The surface of Prp that this binder covers has a helix at its centre, with nonpolar side chains scattered among polar ones and an acidic residue near each end. Loops lead into one end of that helix, and strands run alongside it. The target is the ribosomal processing cysteine protease Prp from Coprococcus catus, and the binder is a helical minibinder of 71 residues.

Target sequence: MISVTVYKDKNNHYTGFRCDGHAEYAEPGEDIVCSAVSVLTLNTCNAIEALTEDAFSVGADQETGLVDFDFDDVPGHDAALLIDALVIGMQSLAEQYSEFIHFEIEEV

Starting binder sequence: SEKEERRYLLYQVALDNFERRATGPGVDEAFQLLRSFIESQAPLFEGQEDKFEEIISRLENIRDDVLRRSQ

Folding the sequences together gives this model.
């Protein structure tokens, strides 16, 4: 099961997102879904870096497959719009592949 | 640079996640999706071409190992 969580604060501003891809066993069909999640994740990080001035950090753990993205401060309009795009893509994948992806938005 | 190290780590984690989930006969579709995207990102690795080639080679090796095991 791939778990994707997008975080918002109490003022409805995005603060970051997390992809947790830890799995003990490969399941048939999970690999194409994992590749799609990776493409969305990598593209979003690359786009925020290339198209915005917003500072962020990324924690990543090769052993667990965790990716943890955090804005340093409240994101501006363009960075927030890029996260909106990520949410749309992840919701679509999770709806289509519900046995492989769990997606949620969580208040922090 | 810190940005280059961050990018390299992100791509290696994506490969780790692919490796954990890659299975037999279906692996070519998952591989082609991830490879096509990563190849399109070659300009981000300007000045780090060795790292980029390492990522591509590793991805190819994962696909090949999975196919070999499934035969």
């Amino acid at each position: 099961m791939i778990s994707v969580t997008v975080y918002k604060d109490k003022n409805n501003h995005y603060t970051g997102f997390r992809c947790d891809g830890h799995a003990e066993y490969a399941e048939p069909g999970e690999d194409i879904v994992c590749s799609a999640v990776s493409v969305l994740t990598l593209n979003t990080c690359n786009a925020i870096e290339a198209l915005t001035e917003d500072a962020f950090s990324v924690g990543a753990d090769q052993e667990t497959g965790l990716v943890d993205f955090d804005f340093d401060d409240v994101p501006g309009h363009d960075a927030a719009l890029l996260i909106d795009a990520l949410v749309i893509g992840m919701q679509s994948l999770a709806e289509q592949y519900s046995e492989f992806i769990h997606f949620e938005i969580e208040e922090v | 640079s810190e940005k280059e190290e961050r990018r390299y780590l992100l791509y290696q984690v994506a490969l780790d996640n692919f490796e954990r989930r890659a299975t037999g006969p279906g692996v070519d579709e998952a591989f082609q999706l991830l490879r096509s995207f990563i190849e399109s990102q070659a300009p981000l690795f300007e000045g780090q071409e060795d790292k980029f080639e390492e990522i591509i080679s590793r991805l190819e090796n994962i696909r090949d190992d999975v196919l070999r095991r499934s035969q």

All structures and binding outcomes here are computed predictions, and none is measured in an experiment.

The binder's first helix lies across the target's strands and central helix, a short loop passes target D31, and the second helix runs along the target from I32 to N46. Each variant is built on the best design so far, called the reference, and compared with it. Edits always refer to binder residues.

We begin with A30->G, for which the predicted change in binding is negligible. In the binder's second helix, A30 rests against target D31 and I32, and its backbone hydrogen-bonds to target S35. Glycine gives up the packing but keeps the backbone bond, which suggests that the methyl group contributes little. The reference stays as it is.

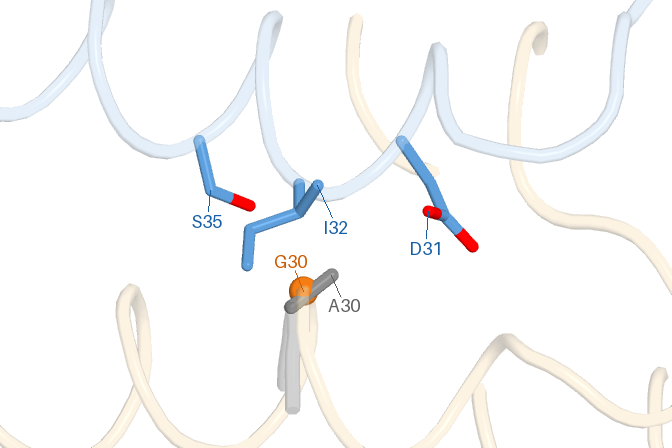
Binder edit A30->G beside target D31, I32 and S35, with the old side chain in gray, the new one in orange and target residues in blue. Dashes in these pictures mark polar contacts in a single prediction; the text counts only contacts that most of the models share.

Predicted binding by the G26->S variant surpasses that of the reference. Glycine in the binder's loop only grazes target D31, whereas serine hydrogen-bonds to it and lies against target I32. A small hydroxyl is a natural partner for an exposed carboxylate, and that pairing probably explains the gain. This variant becomes the reference.

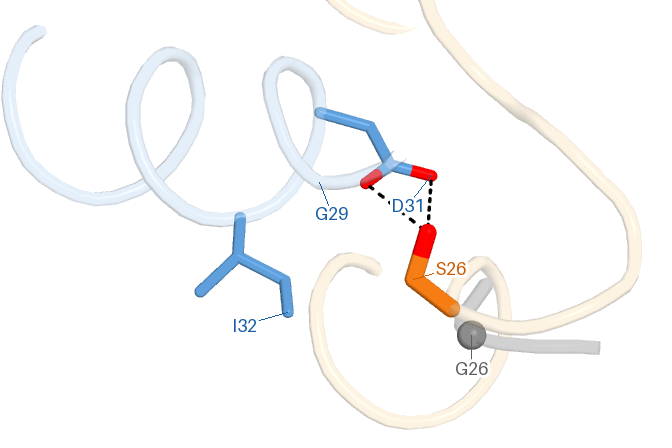
Binder edit G26->S with target G29, D31 and I32.

With L33->I, in the second helix, modelled affinity climbs. Leucine contacts target S35 and A36, while isoleucine keeps only S35, so the local contacts do not explain the improvement. Elsewhere, binder R21 now reaches target I2, and binder S26 hydrogen-bonds to the backbone of target G29. The branched side chain may let the binder settle a little differently. I33 is carried forward.

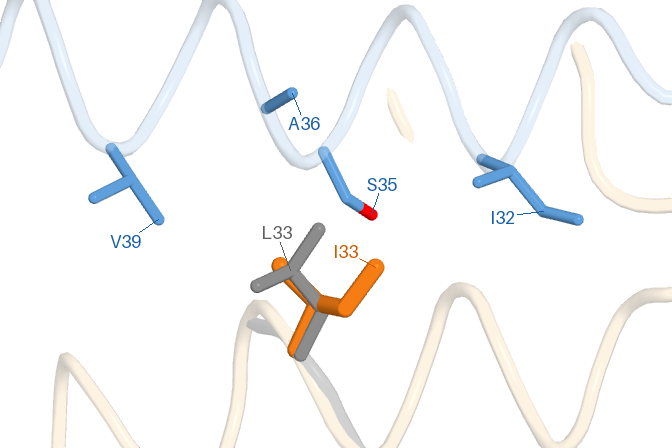
Binder edit L33->I with target I32, S35, A36 and V39.

For L34->R, the prediction is a decrease in binding. The leucine, also in the second helix, just brushes target S35 and S38. Arginine hydrogen-bonds to these serines and to the backbone of target C34, while binder R21 loses its contact with target I2. More hydrogen bonds need not mean a better interface: burying a charge without an acidic partner may cost more than they return. We keep L34.

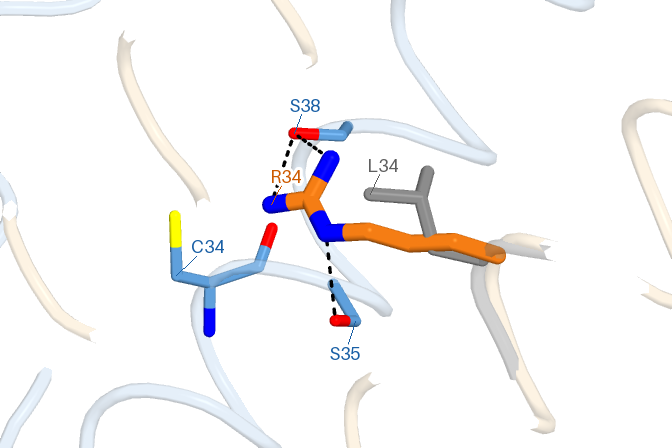
Binder edit L34->R with target C34, S35 and S38.

The F37->T variant trails the reference in predicted binding. From the second helix, phenylalanine spreads over target V39, L42 and N43, but threonine reaches only V39. Binder V13 also loses contact with target V67, and binder Q41 its hydrogen bond to target N46. This largely nonpolar patch seems to need a broad side chain, so F37 stays.

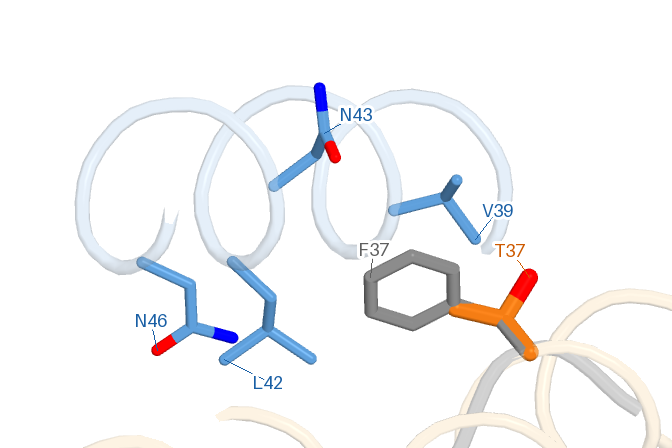
Binder edit F37->T with target V39, L42, N43 and N46.

When V27->I is made, computed affinity slips. At the start of the second helix, valine hydrogen-bonds through its backbone to target D31, and with isoleucine only a glancing contact remains. A slightly larger side chain may shift the backbone out of position. The edit is dropped.

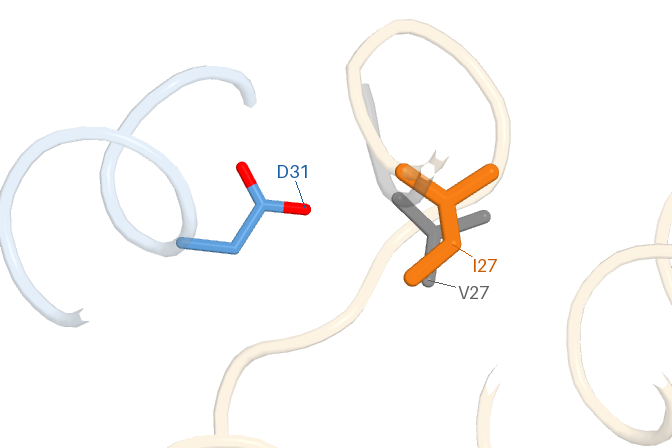
Binder edit V27->I with target D31.

The predicted effect of Q12->N on binding is essentially none. Both amides sit on the first helix at the rim of the interface and hardly meet target Q62, so shortening the side chain has little to disturb. The reference keeps Q12.

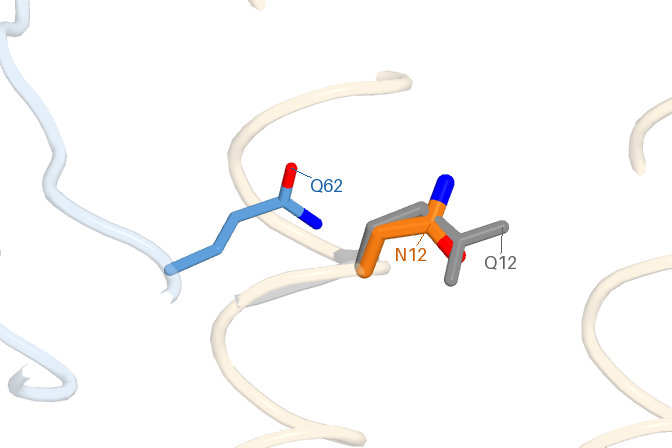
Binder edit Q12->N with target Q62.

Predicted binding by the A22->V variant falls far behind that of the reference. The loop alanine lies lightly against target A26 and D31, and valine presses on D31. Along the binder's first helix, A14 gains contact with target L42, but K3, L9 and V13 lose target E49, A60 and G65, respectively. Such distant changes suggest that extra bulk in the loop displaces the whole helix. A22 is retained.

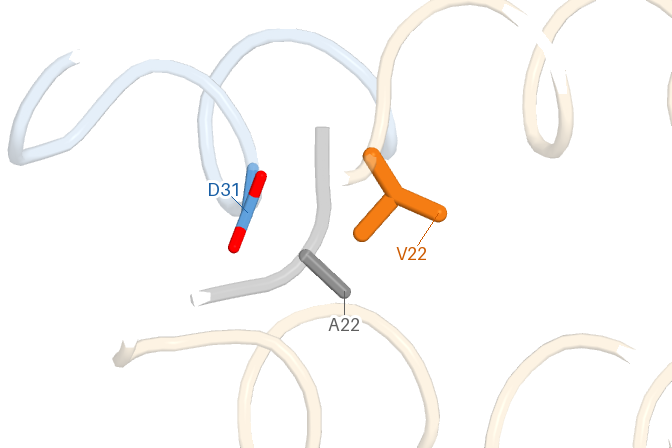
Binder edit A22->V with target D31.

Where R7->Q, S26->A and I33->M are made together, modelled affinity drops sharply. In the first helix, Q7 cannot replace arginine's salt bridge to target E49 and only skims target N46. Binder A26 lacks the hydroxyl of serine, and the hydrogen bonds to target G29 and D31 disappear. M33 keeps target S35 and adds A36. Binder R6 also loses its bond to the backbone of target F56. Lost polar anchors are a plausible cause, but we cannot assign the result to any one edit, and none is kept.

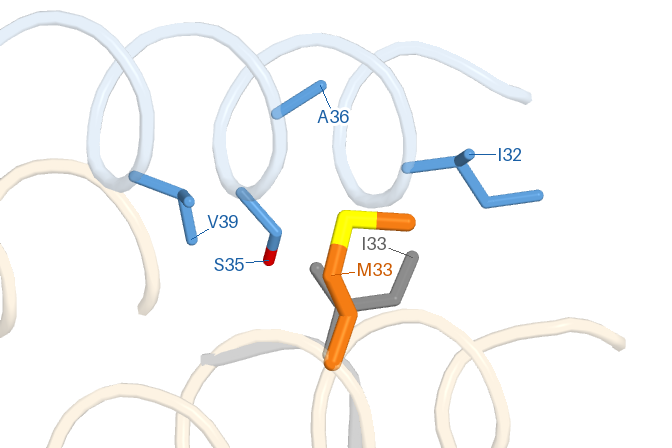
Binder edit I33->M with target I32, S35, A36 and V39.

For the combination K3->A, V13->T and I38->M, the prediction is an increase in binding. In the first helix, A3 largely gives up lysine's contact with target E49, while T13, similar in shape to valine, still sits on target A60, G65 and V67. In the second helix, M38 just reaches target L42, where isoleucine has no lasting contact. Binder D16 loses its hydrogen bond to target Q62. These contacts offer no clear reason for the gain, and all three edits enter the reference together.

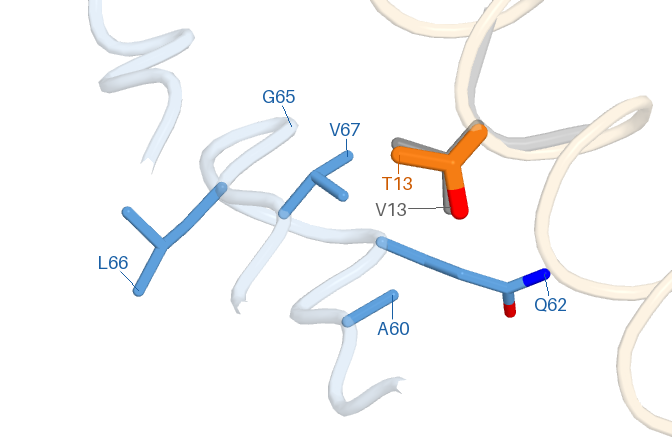
Binder edit V13->T with target A60, Q62, G65, L66 and V67.

The variant with D16->S and P43->H exceeds the reference in predicted binding. On the first helix, serine leans on target Q62 as aspartate does. Neither residue at binder position 43 holds a contact with the target, but nearby binder Q41 gains a hydrogen bond to target N43. Removing a proline may relax the second helix, and removing a negative charge may suit this acidic target, though the variant cannot separate these ideas. Both edits are carried forward.

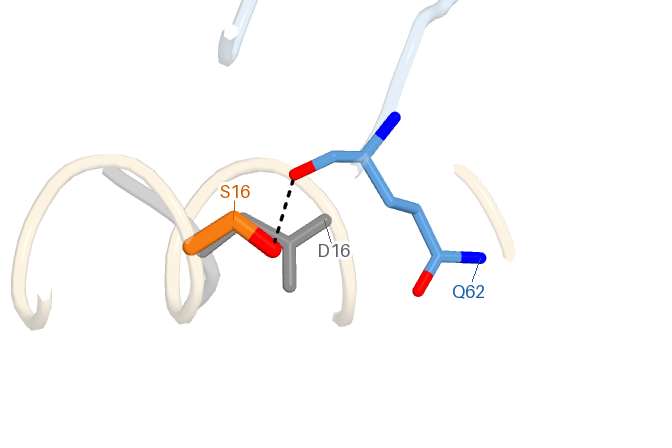
Binder edit D16->S with target Q62.

With Y11->Q, computed affinity falls steeply. From the first helix, tyrosine lays its ring on target L42 and hydrogen-bonds to target N46. Glutamine loses that bond and scarcely reaches L42. Binder L10 picks up contact with L42, but binder R6, T13 and Q41 all lose interactions. Tyrosine's pairing of a nonpolar ring with a polar tip appears to hold the surrounding interface in place, and it stays.

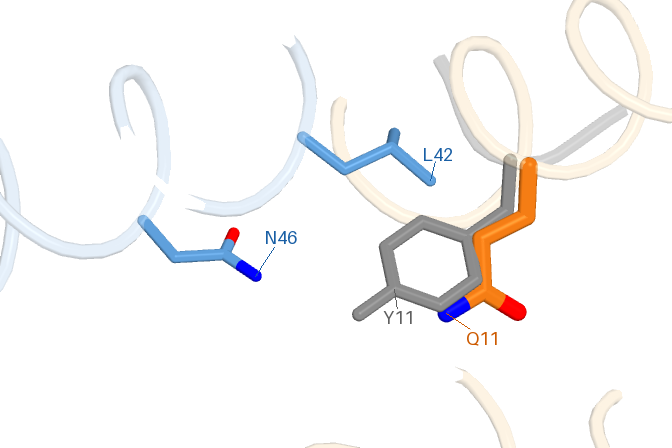
Binder edit Y11->Q with target L42 and N46.

For E29->Q, predicted binding is about unchanged. Either side chain, early in the second helix, rests on target I32, a contact that presumably depends on the shared carbon chain more than on charge. The reference keeps E29.

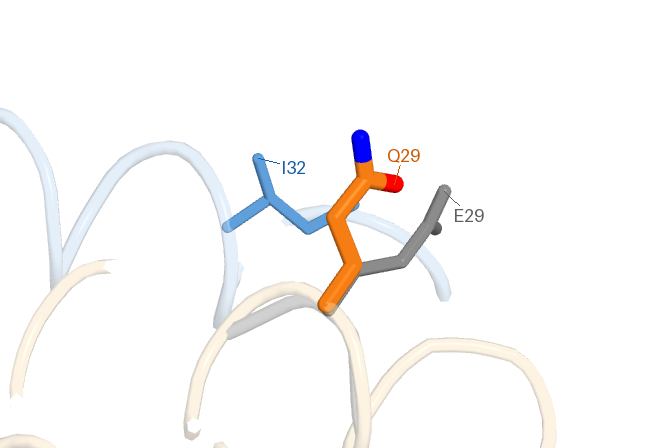
Binder edit E29->Q with target I32.

Predicted binding by the variant with Y11->N and S26->V lags far behind the reference. It cannot be placed reliably on the target, so we have no new contacts to read. Asparagine lacks the ring that covers target L42, and valine lacks the hydroxyl suited to target G29 and D31. Either loss could matter, and neither edit is kept.

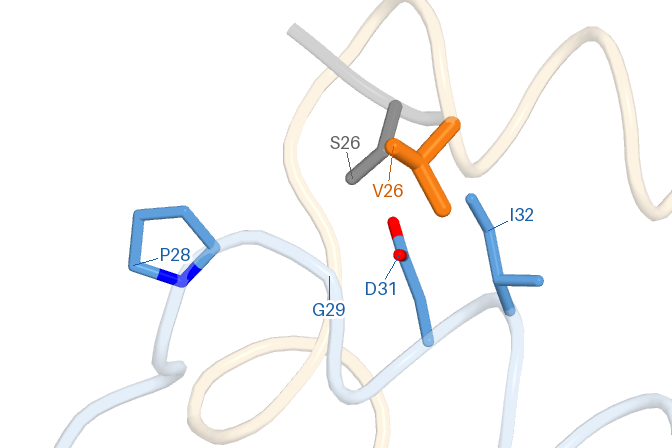
Binder edit S26->V, laid onto the reference's pose, with target P28, G29, D31 and I32.

Where F18->D and A30->F are combined, modelled affinity plunges. Again the binder's position on the target is uncertain. In the reference, F18 of the first helix lightly touches target C34 and S35, and A30 sits close against target D31, I32 and S35. Aspartate may put a charge in a sheltered spot, and phenylalanine may be too large for alanine's place, but their effects cannot be told apart. Both are set aside.

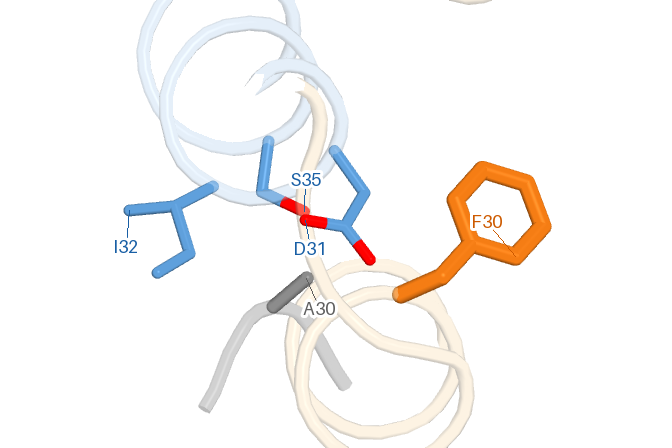
Binder edit A30->F, laid onto the reference's pose, with target D31, I32 and S35.

For T23->P, the prediction is a large decrease in binding. The loop threonine rests on target A26 and hydrogen-bonds through its backbone to target D31. Proline has no backbone NH to donate and keeps no stable contact. Binder R21 also loses its packing against D31, and binder S26 its bond to target G29, suggesting that the whole loop is disturbed. T23 remains.

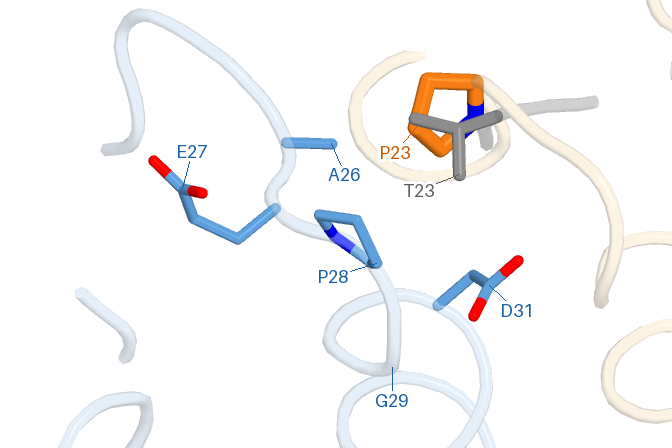
Binder edit T23->P with target A26, E27, P28, G29 and D31.

The best design overall is therefore the reference carrying K3->A, V13->T, D16->S, G26->S, L33->I, I38->M and P43->H. It is predicted to bind far better than the starting design, and its interface is modelled with confidence.

Final binder sequence: SEAEERRYLLYQTALSNFERRATGPSVDEAFQILRSFMESQAHLFEGQEDKFEEIISRLENIRDDVLRRSQ

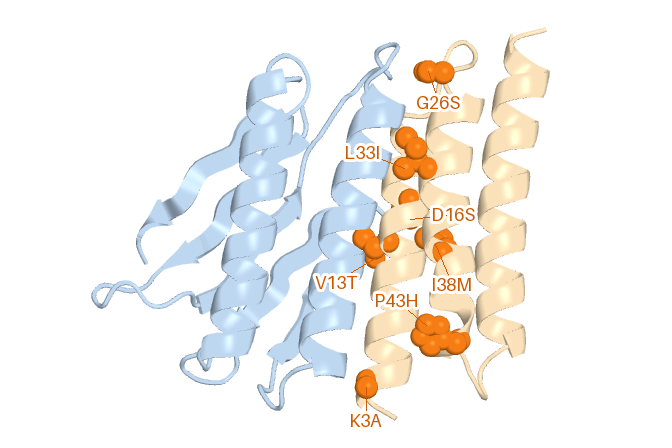
The whole final complex, with the target in pale blue, the binder in pale orange and the side chains that differ from the start as orange spheres.

What does this target want from a binder? Around target D31, the predictions favor a compact loop rich in hydrogen-bond donors: a small residue at binder position 22, a hydroxyl at 26, and backbone amides well placed by T23 and V27. Over target V39, L42 and N46, they favor aromatic side chains, with phenylalanine at binder position 37 and tyrosine at 11. Isoleucine is preferred to leucine at 33.

The final model also pairs binder R6 and R7 with target E49, and binder R21 with target E30, while binder L9, L10 and T13 cover the strands, although no variant tests these positions alone. Binder positions 12 and 29 tolerate conservative changes, and 30 tolerates glycine. The predictions argue against added bulk at 22 or 27, proline at 23, arginine at 34, and small polar replacements for the rings at 11 and 37.